# A nanobody against a Methylococcus UPF0250 protein

A methionine, set between a leucine and a valine, sits on a strand near the end of our target, the UPF0250 protein GNH96_02860 from Methylococcus. What should a binder offer such a surface?

Target sequence: MSLDELLDFPCEFPIKVFGSAEGGFAASVEAAVRLAAPELEEVSVTVRASGGGRFVAVTVTITASSQAQIEAIYGRIGTLPGVLMVL

Starting nanobody: EVQLQASGGGFVQPGGSLRLSCAASGAISSDDPRGWFRQAPGKEREFVSAINSGIFEQHYYADSVKGRFTISRDNSKNTVYLQMNSLRAEDTATYYCAWIEVDDDDDFVFYWGQGTQVTVSS

All structures and outcomes here are computed, and none has been measured. Residues are numbered sequentially along each chain, not by an antibody scheme. Mutations are always in the nanobody, and each variant is compared with the parent, the best design so far.

## 1. Asp105→Tyr

The starting design has no reliable pose, so Asp105 in CDR3 has no assignable partner. What happens when an aromatic ring replaces its charge?

Result: Predicted binding is essentially unchanged. The pose remains uncertain, and the starting design stays the parent.

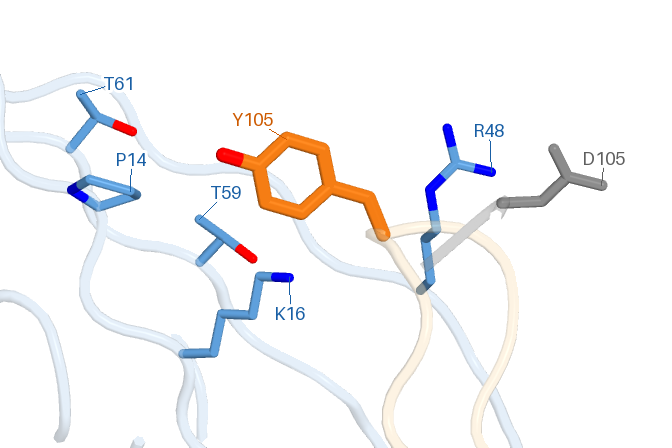
Asp105→Tyr near target Lys16, Arg48 and Thr59, with the old side chain gray, the new one orange and target residues blue. Throughout, dashed lines are the polar contacts of just the one model drawn; only those that persist from model to model count as bonds in the text.

## 2. Phe108→Met

Phe108, also in CDR3, likewise has no known contacts. Does a flexible hydrophobic chain do anything that a ring does not?

Result: Predicted binding is far stronger, and this variant becomes the parent. A confident pose appears, with Met108 against target Phe18, Phe55, Leu84 and Met85 and its backbone hydrogen-bonded to target Ser50. Methionine probably bends to fit this hydrophobic cluster in a way a rigid ring cannot.

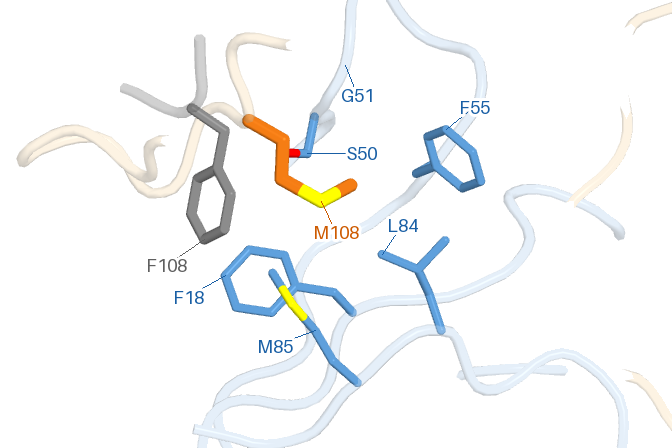
Phe108→Met with target Phe18, Ser50, Phe55, Leu84 and Met85.

## 3. Ile100→Leu

Ile100 in CDR3 rests against target Met85. Can its isomer stand in?

Result: No, predicted binding is much weaker, and Ile100 stays. Leucine still meets target Met85, so the contacts do not explain the loss. Isoleucine's β-branch may help hold the base of the loop in shape.

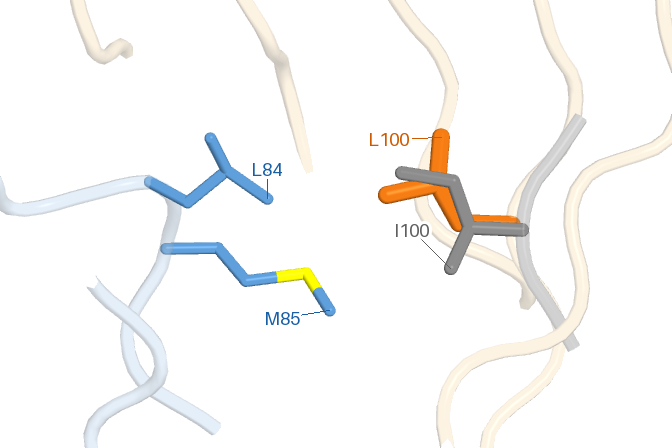
Ile100→Leu beside target Leu84 and Met85.

## 4. Asn52→Thr/Asp105→Tyr

Asn52 in CDR2 hydrogen-bonds to the backbone of target Val86, while Asp105 only grazes target Arg48. How does the pair of mutations fare?

Result: Predicted binding is stronger, and both are carried forward. Thr52 trades the hydrogen bond for packing on target Met85 and Leu87, and the nanobody's Pro33 also reaches that leucine. Tyr105 still only grazes the arginine. Threonine's methyl group plausibly suits this hydrophobic strand, though the pairing prevents firm credit.

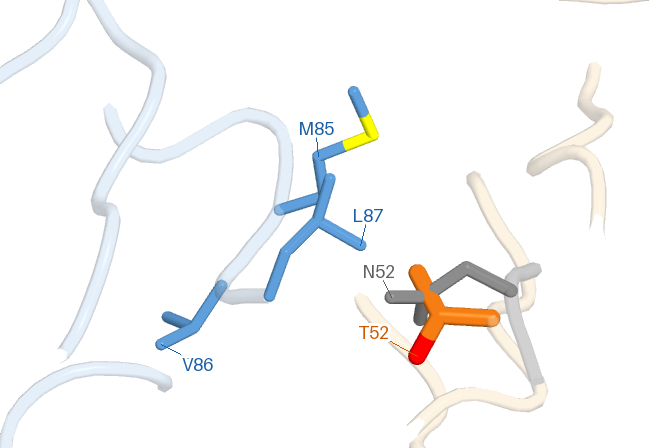
Asn52→Thr with target Met85, Val86 and Leu87.

## 5. Asp107→Asn

Asp107 in CDR3 hydrogen-bonds to the backbone of target Gly51. Does its charge matter?

Result: Predicted binding holds about level, and the parent stays. Asn107 loses the bond and just brushes target Ala49 and Ser50, while the nanobody's Phe56 loses contact with target Ile70. Neither the charge nor the bond seems essential.

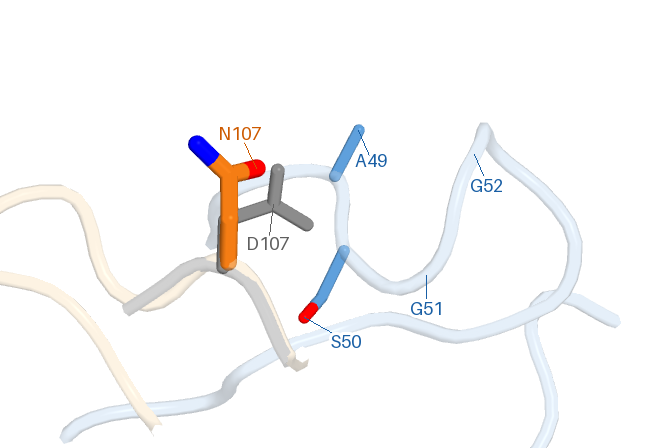
Asp107→Asn beside target Ala49, Ser50, Gly51 and Gly52.

## 6. Asp107→Glu

What if Asp107, bonded to target Gly51, keeps its charge and grows by one carbon?

Result: Again predicted binding hardly moves, and the parent is retained. Glu107 lies against target Ser50 and bonds to the backbones of Gly51 and Gly52 in the target's loop. The added contacts may be offset by the cost of ordering a longer chain.

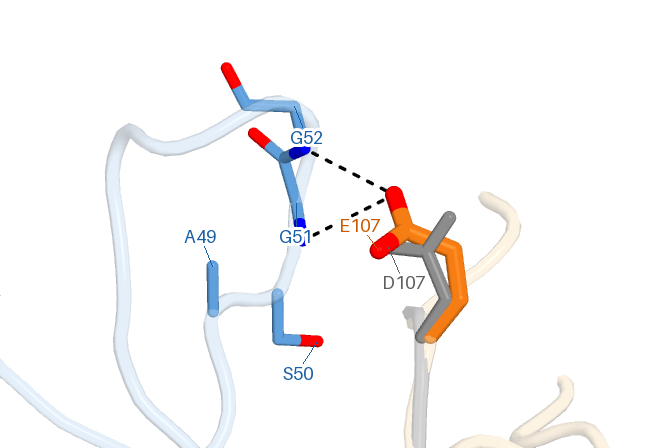
Asp107→Glu beside target Ala49, Ser50, Gly51 and Gly52.

## 7. Gly54→Leu/Ile55→Pro/Asp107→Glu

In CDR2, Gly54 has no lasting contact and Ile55 touches target Leu3 and Phe13. Asp107 still bonds to target Gly51. What comes of changing all three?

Result: The variant shows stronger predicted binding and becomes the parent. Pro55 keeps both partners and adds target Tyr74 and Leu87, Leu54 skims target Val86 and Leu87, and Glu107 bonds as it did in variant 6. Since glutamate alone made little difference, the gain probably comes from the CDR2 pair, through wider packing or a stiffer loop.

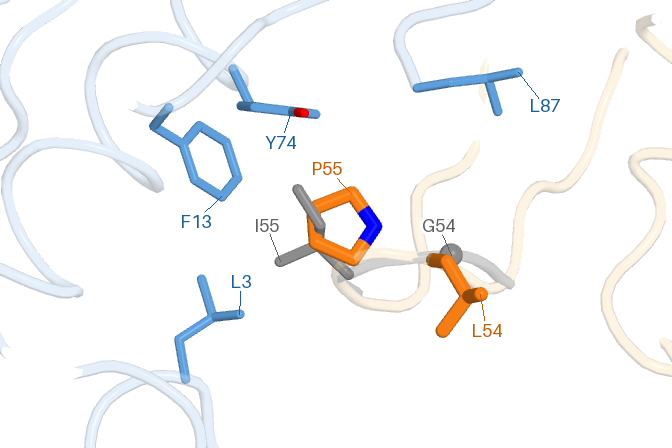
Ile55→Pro and Gly54→Leu with target Leu3, Phe13, Tyr74 and Leu87.

## 8. Phe56→Trp/Val102→Met/Met108→Thr

Phe56 in CDR2 lies on target Leu3, Ile70, Glu71 and Tyr74. Val102 in CDR3 touches target Phe18 and Leu87, and Met108 fills its hydrophobic cluster. What follows when two side chains grow and one shrinks?

Result: Far weaker binding is predicted, and none of the mutations is kept. Trp56 retains its partners and Met102 adds target Lys16, but Thr108 holds only target Phe18. The nanobody's Ala50 gains target Met85, while its Tyr60 loses target Val83 and its Asp106 loses packing on target Lys16 and a backbone bond to target Ser50. Short, polar threonine is a likely culprit, though it is not tested alone.

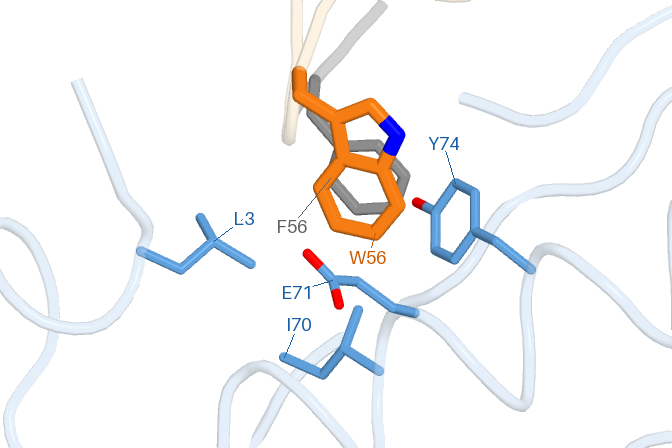
Phe56→Trp with target Leu3, Ile70, Glu71 and Tyr74.

## 9. Tyr105→Asp/Met108→Leu

Tyr105 grazes target Arg48, and Met108 spans target Phe18, Phe55, Leu84 and Met85. How do aspartate and leucine compare?

Result: Predicted binding weakens, so the parent stands. Leu108 keeps the phenylalanines and the backbone bond but misses target Leu84 and Met85, and Glu107 loses its bond to target Gly52. With position 105 marginal either way, leucine's shorter reach is the likelier cause.

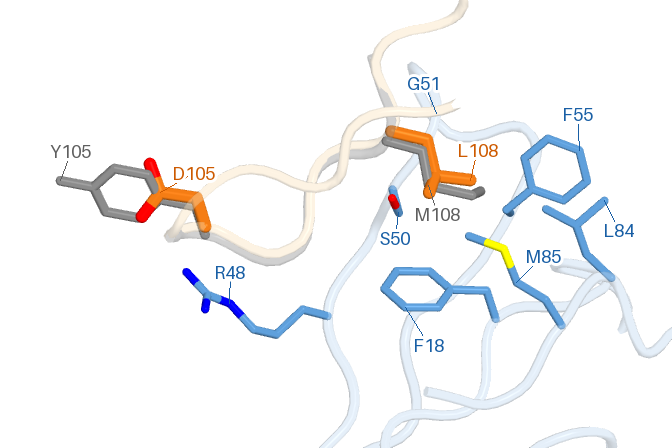
Met108→Leu and Tyr105→Asp with target Phe18, Arg48, Phe55, Leu84 and Met85.

## 10. Thr52→Asn/Leu54→Ile

Thr52 sits against target Met85 and Leu87, and Leu54 skims target Val86 and Leu87. What do an amide and an isomer do here?

Result: Predicted binding is weaker, and both mutations are dropped. Asn52 regains its bond to target Val86 but gives up the packing, and Pro33 loses target Leu87. Ile54 remains peripheral. New contacts from the nanobody's Gln58 to target Tyr74, and from its Asp104 backbone to target Arg48, do not make up the difference. With variant 4, this suggests that packing at 52 is worth more than the hydrogen bond.

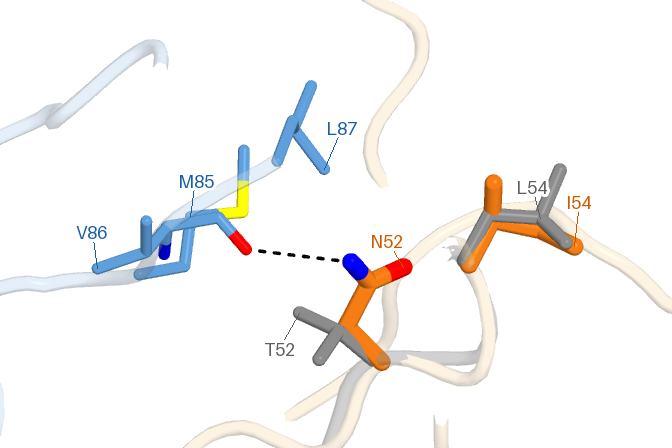
Thr52→Asn and Leu54→Ile with target Met85, Val86 and Leu87.

## 11. Phe110→Ile

Phe110 in CDR3 leans on target Phe55. Will an aliphatic side chain serve?

Result: Weaker binding is predicted, and Phe110 stays. Ile110 makes no lasting contact, and Met108 loses target Leu84. The ring probably both packs on the target and steadies the methionine.

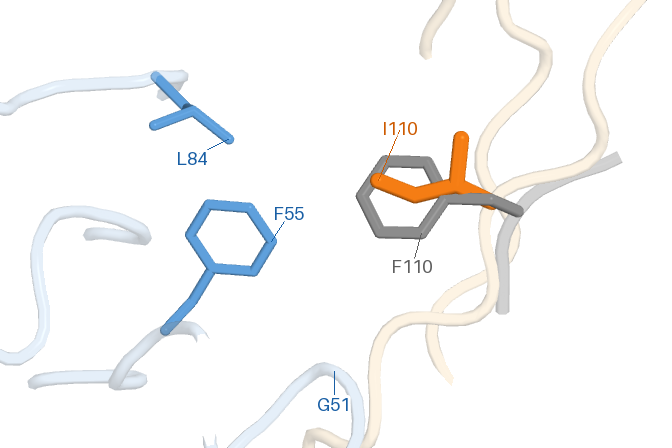
Phe110→Ile near target Gly51, Phe55 and Leu84.

## 12. Met108→Val

Met108 reaches target Phe18, Phe55, Leu84 and Met85. Is a compact hydrophobic residue enough?

Result: Valine gives weaker predicted binding and is not kept. Like leucine, it preserves the phenylalanine contacts and the backbone bond but misses target Leu84 and Met85. This single mutation supports the idea that reach matters here.

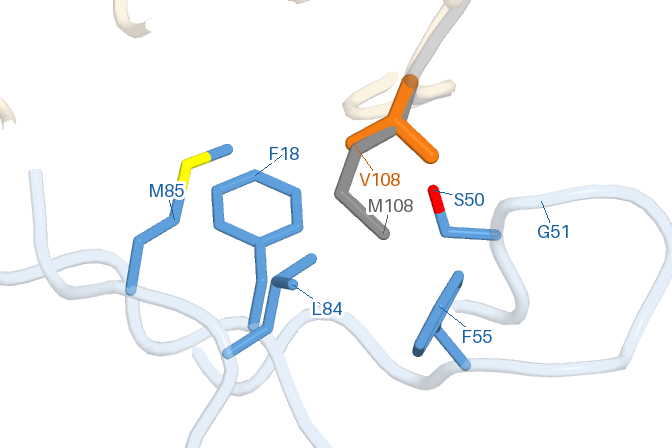
Met108→Val with target Phe18, Ser50, Phe55, Leu84 and Met85.

## 13. Thr52→Gly/Leu54→Tyr/Phe56→Tyr

Thr52 and Leu54 face the target's Met85–Leu87 stretch, and Phe56 lies on its helical Leu3, Ile70, Glu71 and Tyr74. How does CDR2 respond to a glycine and two tyrosines?

Result: Predicted binding is far weaker, and the parent is retained. No reliable pose remains, so contacts cannot apportion blame. Lost packing at 52, crowding at 54 or a buried hydroxyl at 56 could each contribute.

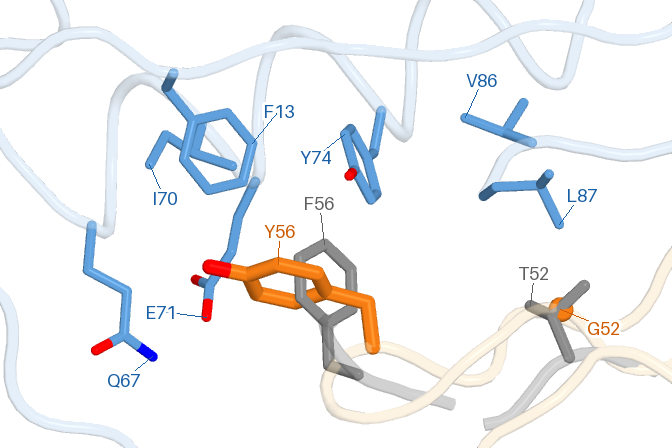
Phe56→Tyr and Thr52→Gly near target Ile70, Glu71, Tyr74, Val86 and Leu87.

## 14. Phe56→Trp

Phe56 touches target Leu3, Ile70, Glu71 and Tyr74. What does tryptophan do on its own?

Result: Predicted binding is about the same, and the parent stays. Trp56 meets the same residues, while Pro55 loses target Leu3. The larger ring seems tolerated, which points to the CDR3 mutations as the trouble in variant 8.

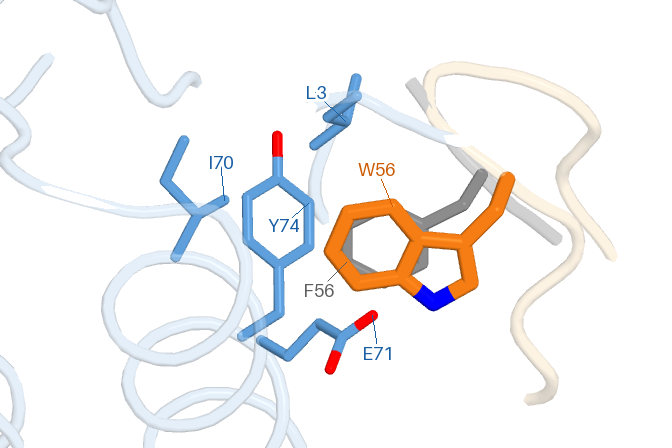
Phe56→Trp with target Leu3, Ile70, Glu71 and Tyr74.

## 15. Glu107→Tyr/Met108→Tyr/Phe110→Ile

Glu107 bonds to the target's glycine loop, Met108 occupies the cluster and Phe110 touches target Phe55. What if the aromatic rings are redistributed?

Result: Predicted binding falls sharply, and the variant is set aside. Tyr107 only grazes target Arg48. Tyr108 keeps its backbone bond but packs only on target Phe18 and Ala57, while Ile110 now meets target Phe18 and Phe55. The nanobody's Phe37 and Ala50 gain contacts, but Val102 loses its partners and Tyr60 loses target Val83. The interface seems to rearrange, perhaps because a ring fits poorly at 108.

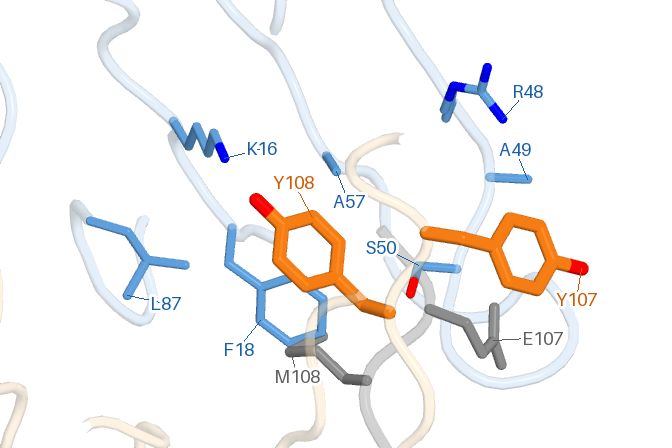
Met108→Tyr and Glu107→Tyr with target Phe18, Arg48, Ser50 and Ala57.

## 16. Asp106→Ser/Phe110→Glu

Asp106 in CDR3 forms salt bridges with target Lys16 and Arg48, touches target Ala57 and bonds through its backbone to target Ser50. Phe110 rests on target Phe55. Can the negative charge move from 106 to 110?

Result: Predicted binding is much weaker, so neither mutation is kept. Ser106 touches target Phe18 and Arg48 and keeps the backbone bond, but the salt bridges are gone. Glu110 pairs with target Arg54, and the Tyr105 backbone bonds to target Arg48. These gains probably cannot repay the combined loss of the original bridges and the aromatic packing.

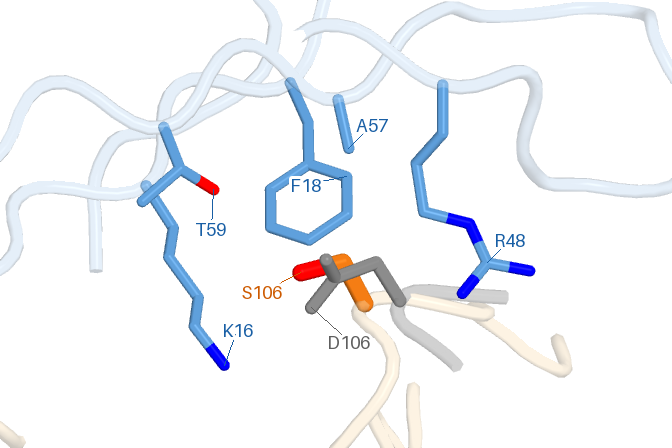
Asp106→Ser with target Lys16, Phe18, Arg48 and Ala57.

## What this target wants

The best design is variant 7, carrying Asn52→Thr/Gly54→Leu/Ile55→Pro/Asp105→Tyr/Asp107→Glu/Phe108→Met. It has a confident modelled interface and far stronger predicted binding than the start.

Final nanobody: EVQLQASGGGFVQPGGSLRLSCAASGAISSDDPRGWFRQAPGKEREFVSAITSLPFEQHYYADSVKGRFTISRDNSKNTVYLQMNSLRAEDTATYYCAWIEVDDYDEMVFYWGQGTQVTVSS

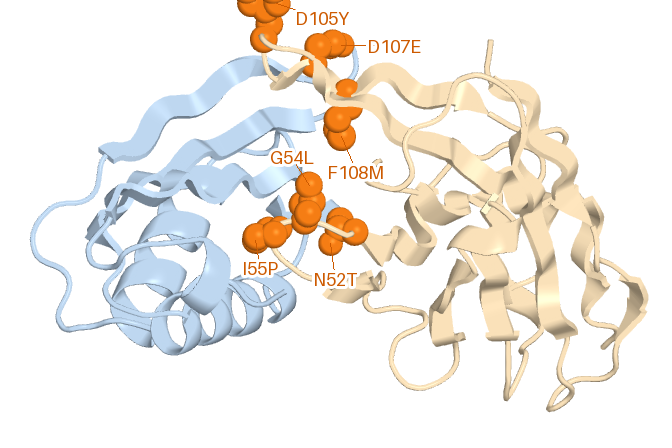
The final complex, with the target pale blue, the nanobody pale orange and side chains that differ from the start as orange spheres.

The predictions favor broad hydrophobic cover of the target's strands. In CDR3, that means long, flexible methionine at 108 for target Phe18, Phe55, Leu84 and Met85, supported by isoleucine at 100 and phenylalanine at 110. Val102 adds packing and Asp106 pairs with target Lys16 and Arg48, though neither is tested alone. Positions 105 and 107 appear more forgiving.

In CDR2, the predictions favor threonine at 52 against target Met85 and Leu87, proline at 55 alongside Leu54, and phenylalanine or tryptophan at 56 against the target's helices. The nanobody's Pro33 and its framework Phe47 and Tyr60, never varied, complete the cover of the target's last strand.

The changes to avoid, by these predictions, are shorter or aromatic residues at 108, leucine at 100, loss of the ring at 110, and probably trading hydrophobic packing for a lone hydrogen bond or salt bridge.